Target, protein FAR1-RELATED SEQUENCE 5-like isoform X2 from Caryophyllales (possibly just one domain): MNILHKKIIVNNSKVNIGPVTTFRMMKEIVGGYENIGASKEDFKNFHRDLKAYIQGSDAQMFVDNFTNKKLMWSAFFFDFEMNEDYCLCRALWADPLCKKSYALFGDMVSFDTTYQTNRYNMVFTPFTGVDHHKNCINFAAGFIAKEDIVSFEWMFRSFLRQWVGMNLIV

Starting design, a 66-residue minibinder: GKEERRKLKLFPKMLRESLKDLGRNHKEAIEKGYSNEEFRRRSFAILRKYKKKYPPFKKMFDEVLN

The two are predicted to dock like this:
């Protein structure tokens, strides 16, 4: 697969044109599938790898930021999981202020999965509650790539590990 | 699958009940001055309670308890 193929896949991806449609466009341009010099699967694989690279770079910066926060604040919680392509599948975090708020108001907690990110279609999942003044507060926040039970269990399991291992704050 | 749908239906209730009890235990620990060890022991007892109450989530709770 040559540089021209790669450039058109990238450019079409910028306007939400998928690799299969790009492959069909290329067939019309060069006068037949046999003249493209690459397969439909080659176009799909490059598009997948491009998305994984972009997500992987952003995921690493995300992980580095929270890793640095955890080094600065031992009470800061952060957990994550990457897939085989080094894309962020799941993340959960809570800062020390969120943990104190949970201790005071934890019996009024809700779990909300209605948010998504613009770039990676990840779902933002705040653990929220209500304080003494009926204000919404965040106990923890996270991202998941899919709204499935595996992701929900991972999220809660990660929260529980942090919760049971915490040192009490007076 | 059927198991996944069963878990999805149960998850919100299991989550709310577990968090409520864990939050209450933490509040009590602060008010009564429990040690970190006593707080952790009571927290594990709560996790074992919900492991028994919600068998579909047994593995999830075991990964925290073990």
């Amino acid at each position: 697969m040559n540089i021209l193929h790669k450039k058109i896949i990238v450019n079409n991806s910028k306007v939400n044109i998928g690799p299969v449609t790009t492959f069909r466009m290329m067939k019309e341009i060069v006068g037949g599938y046999e003249n493209i010099g690459a397969s439909k699967e080659d176009f799909k694989n490059f598009h997948r790898d491009l998305k994984a690279y972009i997500q992987g770079s952003d995921a690493q910066m995300f992980v580095d930021n929270f890793t640095n926060k955890k080094l600065m604040w031992s009470a800061f919680f952060f957990d994550f999981e990457m897939n085989e392509d080094y894309c962020l599948c799941r993340a959960l975090w809570a800062d020390p202020l969120c943990k104190k708020s949970y201790a005071l108001f934890g019996d009024m907690v809700s779990f909300d999965t209605t948010y998504q990110t613009n770039r990676y279609n990840m779902v933002f999942t705040p653990f929220t509650g209500v304080d003494h003044h009926k204000n919404c507060i965040n106990f923890a926040a996270g991202f998941i790539a899919k709204e499935d039970i595996v992701s929900f269990e991972w999220m809660f399991r990660s929260f529980l590990r942090q919760w049971v291992g915490m040192n009490l704050i007076v | 699958g059927k198991e996944e749908r069963r878990k999805l239906k149960l998850f919100p209730k299991m989550l709310r009940e577990s968090l409520k009890d864990l939050g209450r235990n933490h509040k009590e620990a602060i008010e009564k001055g429990y040690s970190n060890e006593e707080f952790r022991r009571r927290s594990f007892a709560i996790l074992r309670k919900y492991k028994k109450k919600y068998p579909p989530f047994k593995k999830m709770f075991d990964e925290v308890l073990n």

The site centred on a target helix carrying Ile149, Phe152, Phe156 and Leu160 alongside the charged Glu153 and Arg157, with Phe111 nearby. It extended to Tyr102, Ala103, Asp107 and a loop from Val164 to Leu168. All three binder helices touched it. Below, residues numbered up to 66 are the binder's, and higher numbers are the target's.

All structures and changes in binding here were predicted, not measured. Each round was compared with the baseline, the best design up to then.

## Round 1: position 15

Glutamate went in place of Leu15, which lay against the target's Phe111 and Phe156 from helix 1. Predicted affinity held steady, and the baseline stayed. Glu15 kept only the Phe156 contact, so leucine seemed dispensable here.

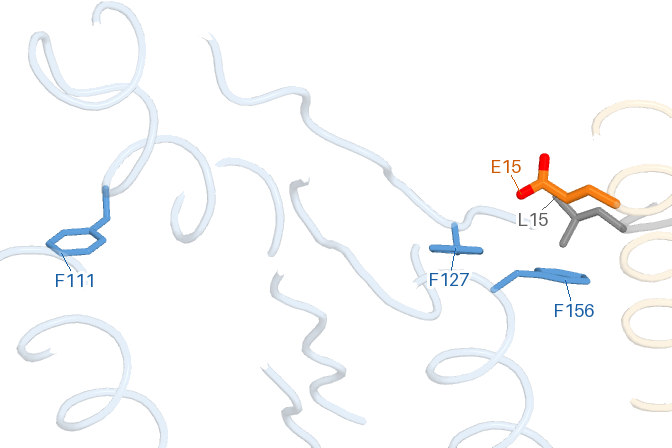
Glutamate in place of Leu15 near Phe111 and Phe156, with the old side chain gray, the new one orange and target residues blue. Throughout, dashed lines are the polar contacts of just the one model drawn; the description keeps to bonds found in a majority of the models.

## Round 2: positions 43 and 60

Tyrosine went in place of Ser43, which touched Val164 from helix 2, and tryptophan in place of Met60, which met Glu153 and Phe156 from helix 3. Computed binding went down sharply, and both were dropped. No reliable pose emerged. Either bulky ring may have crowded the interface.

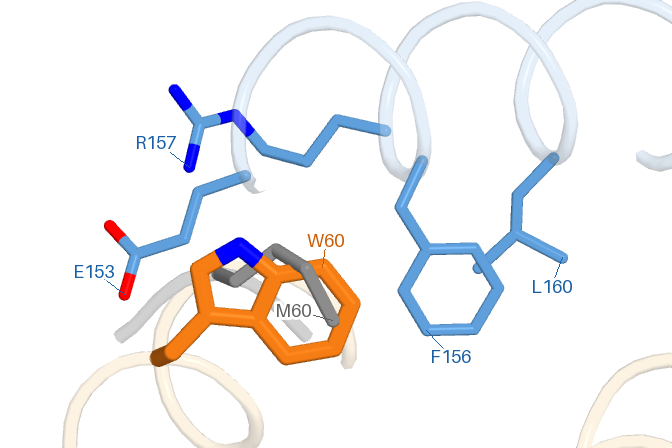
Tryptophan in place of Met60, with target Glu153, Phe156, Arg157 and Leu160.

## Round 3: positions 60 and 63

This round put tyrosine in place of Met60 and lysine in place of Glu63, which formed a salt bridge with Arg157 and a backbone hydrogen bond to Arg161. The pair was predicted to weaken binding greatly and was discarded. The binder again could not be placed with confidence. A ring replacing flexible methionine was the common thread with round 2, though the charge reversal could have contributed.

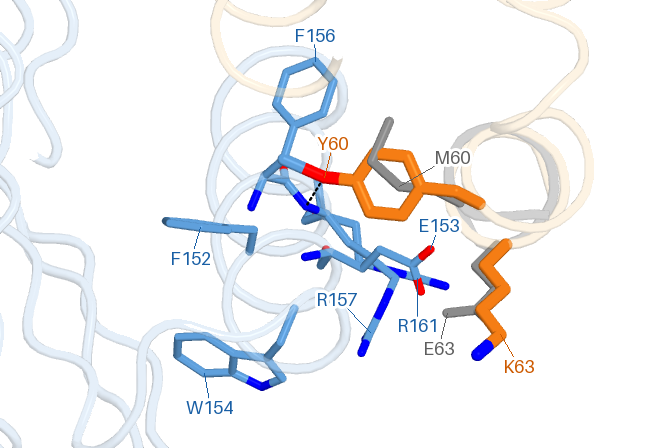
Tyrosine in place of Met60 and lysine in place of Glu63, near target Glu153, Phe156, Arg157 and Arg161.

## Round 4: positions 43 and 44

Asparagine went in place of Ser43 and alanine in place of Phe44, both of which touched Val164. Computed binding barely moved, so neither was kept. Asn43 still reached Val164 while Ala44 did not. The binder's Leu47 picked up that contact, perhaps compensating.

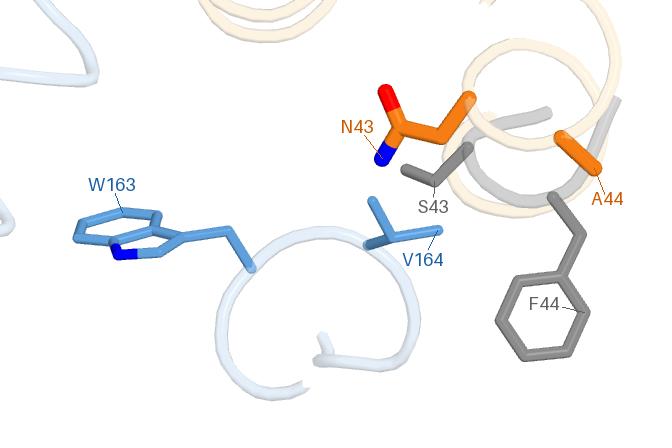
Asparagine in place of Ser43 and alanine in place of Phe44, beside target Trp163 and Val164.

## Round 5: position 63

Arginine was tried in place of Glu63, the salt-bridge partner of Arg157. Predicted affinity was essentially unchanged, as was the baseline. Arg63 lay against Arg157 despite their like charges. The bridge apparently mattered little, which shifted suspicion for round 3 toward Tyr60.

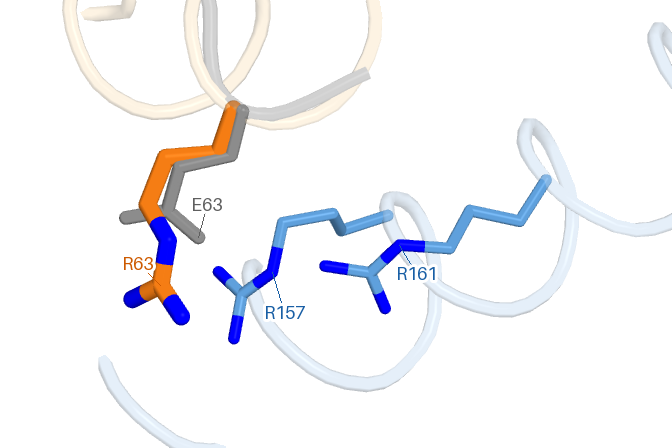
Arginine in place of Glu63, with target Arg157 and Arg161.

## Round 6: positions 11 and 39

Asparagine went in place of Phe11, which nestled among Phe111, Ile149, Phe152 and Phe156, and lysine in place of Phe39, which touched Met166 and Leu168. Predicted affinity fell steeply, and the pair was dropped. There was no trustworthy pose to inspect. Both mutations put polar groups at greasy contacts, so either could have been responsible.

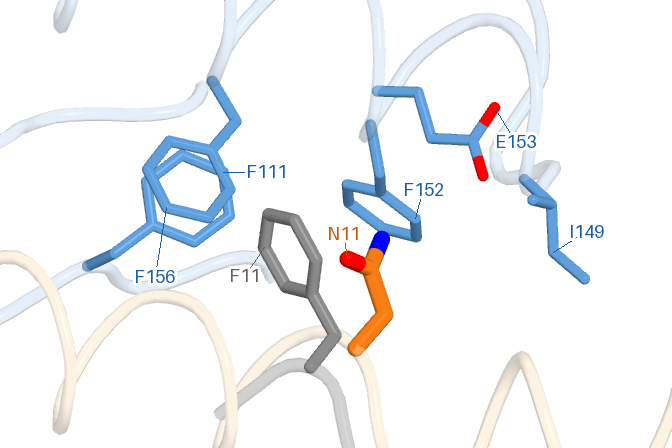
Asparagine in place of Phe11, among target Phe111, Ile149, Phe152 and Phe156.

## Round 7: positions 7 and 22

Glutamate went in place of Lys7, which touched Ile149 and paired with Glu153, and methionine in place of Leu22, which rested on Trp163. Computed binding stayed level, and the baseline stood. Glu7 sat near the like-charged Glu153, while Met22 added a contact with Leu160. Either the effects offset each other or both were small.

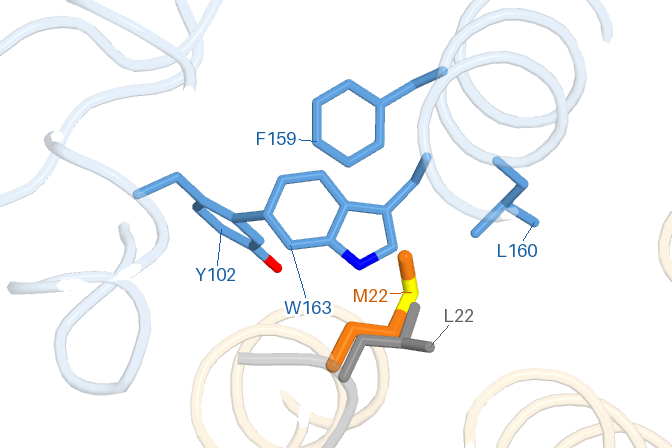
Methionine in place of Leu22, near target Leu160 and Trp163.

## Round 8: positions 7 and 16

The mutations were arginine in place of Lys7, the partner of Glu153, and glutamine in place of Arg16, which only grazed Val109. They made no real difference to predicted affinity and were not retained. Arg7 preserved the salt bridge and Gln16 stayed peripheral, so little had changed chemically at the interface.

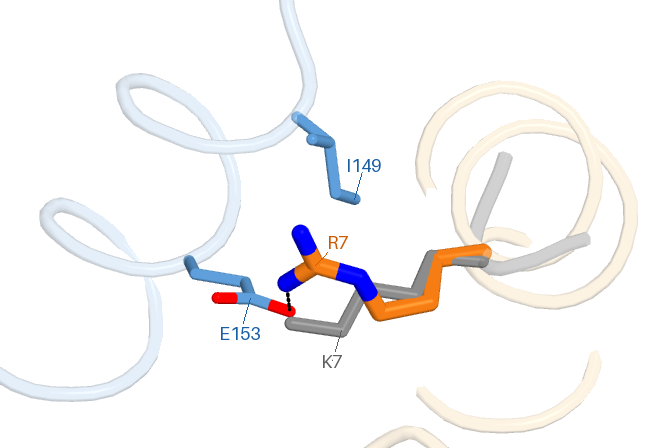
Arginine in place of Lys7, with target Ile149 and Glu153.

## Round 9: positions 15 and 26

Glutamine went in place of Leu15, on Phe111 and Phe156, and arginine in place of His26, which touched Ala103, Trp163 and Met166 from helix 1. Predicted affinity rose, and this became the baseline. Gln15 kept both aromatic contacts. Arg26 lay against Tyr102 and Ala103 and hydrogen-bonded to the Trp163 backbone. Arginine's reach and hydrogen-bond donors suit exposed carbonyls, a plausible explanation, although neither mutation was tested alone.

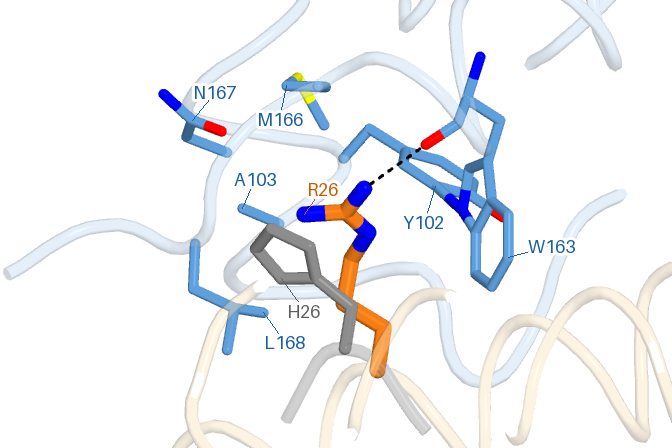
Arginine in place of His26, with target Tyr102, Ala103, Trp163 and Met166.

## Round 10: positions 12 and 27

Phenylalanine went in place of Pro12, which had no lasting target contact, and arginine in place of Lys27, which touched Asp107. Together they were predicted to strengthen binding, and both were carried forward. Phe12 reached Phe111 and Phe152, and Arg27 formed a salt bridge with Asp107. Either contact could have helped, and removing proline may also have steadied helix 1.

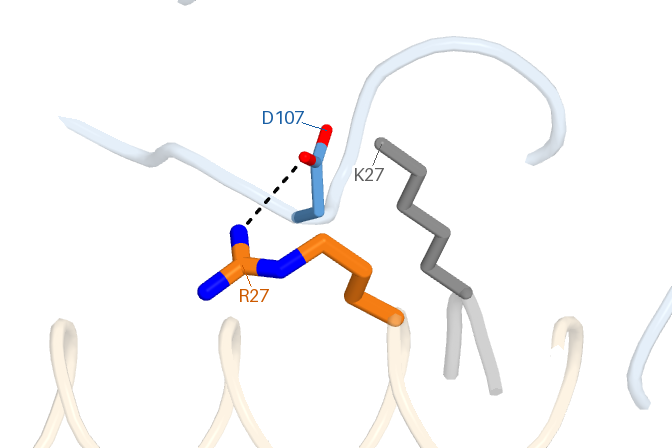
Arginine in place of Lys27, beside target Asp107.

## Round 11: positions 7 and 57

Histidine went in place of Lys7 and tyrosine in place of the loop residue Phe57, both then touching Ile149. Computed binding was about the same, so the baseline remained. His7 only brushed Ile149, and Tyr57 met Glu153 instead. Both positions appeared tolerant.

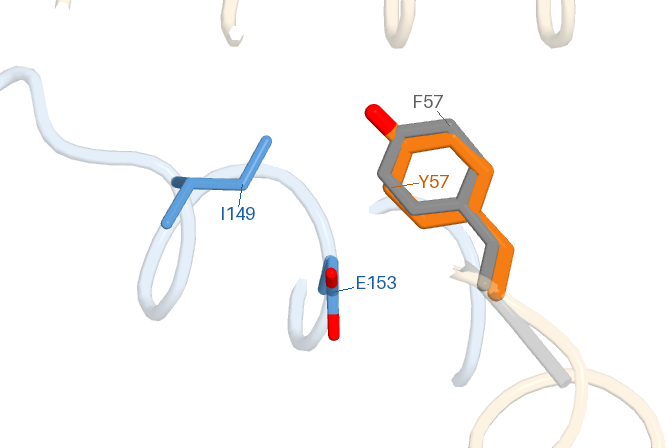
Tyrosine in place of Phe57, near target Ile149 and Glu153.

## Round 12: positions 12 and 26

Proline returned in place of Phe12, which lay on Phe111 and Phe152. Histidine returned in place of Arg26, which now touched Tyr102, Gly106 and Leu168 and hydrogen-bonded to the Ala103 backbone. Computed binding went down, and the reversions were discarded. Pro12 made no steady contact, and His26 touched Ala103, Met166 and Leu168 without that hydrogen bond. Either loss could explain the drop.

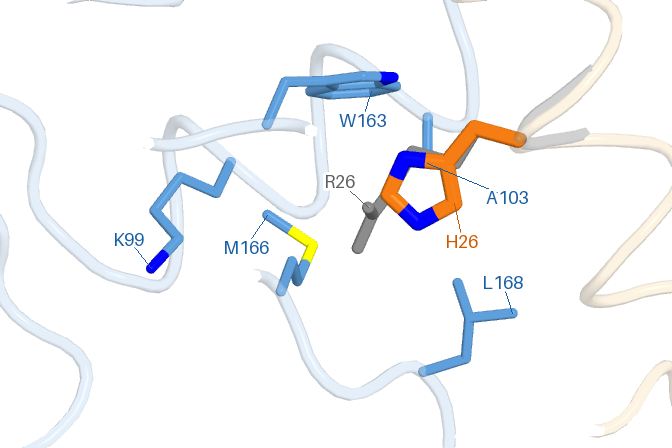
Histidine in place of Arg26 near target Ala103, Met166 and Leu168, with the old binder overlaid on the new pose.

## Round 13: position 12

Glutamate alone went in place of Phe12, the neighbour of Phe111 and Phe152. Predicted affinity fell, so phenylalanine stayed. Glu12 found no steady partner. Since glutamate suits a helix well, Phe12 probably offered more than relief from proline: its ring matched the aromatic patch.

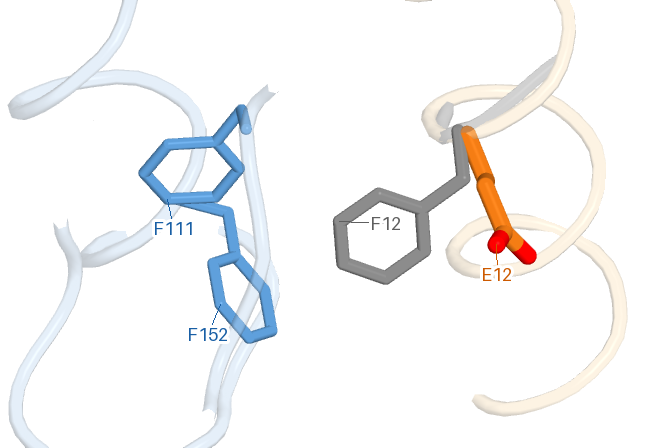
Glutamate in place of Phe12, with target Phe111 and Phe152.

## Round 14: positions 11 and 23

Alanine went in place of Phe11, then touching Ile149, Phe152, Glu153 and Phe156, and serine in place of Gly23, which skimmed Gly106 and Asp107. This was predicted to weaken binding severely and was not kept. Ala11 reached only Phe152, and Ser23 made glancing contacts. Losing the ring was the likelier cause, though crowding by serine could not be excluded.

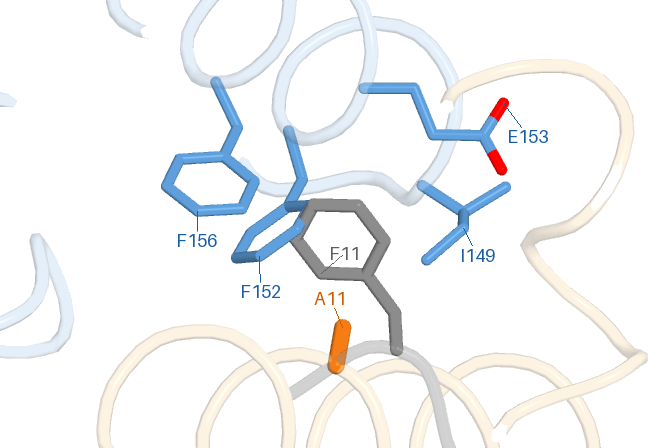
Alanine in place of Phe11, among target Ile149, Phe152, Glu153 and Phe156.

## Round 15: position 39

Valine was tried in place of Phe39, which by then touched only Leu168. Computed binding went up, giving a new baseline. Val39 itself hardly reached Leu168, so its own contacts did not explain the gain. However, the binder's Ile30 gained a contact with Leu168, and Arg26 a hydrogen bond to the Met166 backbone. The smaller side chain may have let its neighbours settle against the loop.

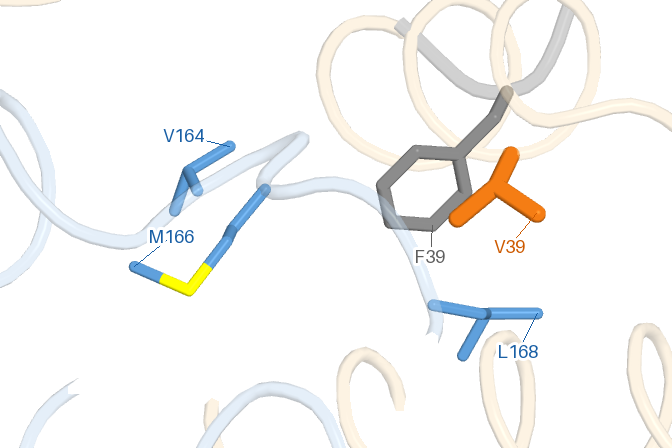
Valine in place of Phe39, near target Val164, Met166 and Leu168.

## Round 16: positions 11 and 36

Isoleucine went in place of Phe11, in its largely hydrophobic cluster, and leucine in place of Asn36, which touched Asn167 and hydrogen-bonded to the Leu168 backbone. Predicted affinity fell a long way, and both were dropped. Ile11 lost Ile149 and Phe156, while Leu36 gave up the hydrogen bond and touched Val170. Isoleucine probably could not span the patch, but the lost bond may also have counted.

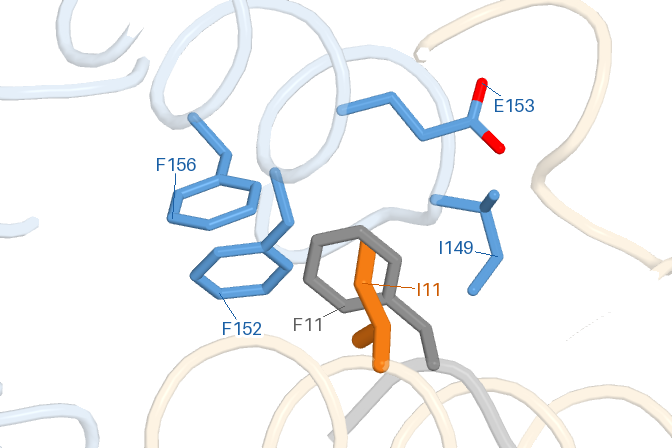
Isoleucine in place of Phe11, with target Ile149, Phe152, Glu153 and Phe156.

## The best design and what the target wants

The round 15 design was the best overall: GKEERRKLKLFFKMQRESLKDLGRNRREAIEKGYSNEEVRRRSFAILRKYKKKYPPFKKMFDEVLN

It carried Phe12, Gln15, Arg26, Arg27 and Val39. Its modelled interface was confident, and its predicted affinity was far above that of the start.

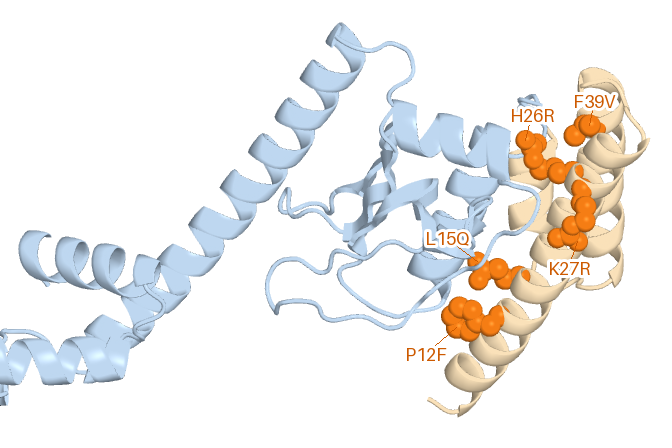
The final complex, with the target pale blue, the binder pale orange and side chains that differ from the start as orange spheres.

The predictions favored aromatic rings at binder positions 11 and 12, covering the target's Phe111, Ile149, Phe152 and Phe156. A single mutation supported Phe12, while every variant lacking Phe11 fared much worse but also carried another mutation. Further along, they favored Arg26 facing backbone carbonyls, Arg27 facing Asp107, and a small hydrophobic residue at 39, with only the last tested alone.

Position 15 accepted polar side chains, and the salt bridges from positions 7 and 63 seemed optional. On this evidence, the things to avoid were shrinking Phe11, putting glutamate or proline at 12 and, more tentatively, replacing Met60 with a bulky ring or giving up the backbone hydrogen bond from Asn36.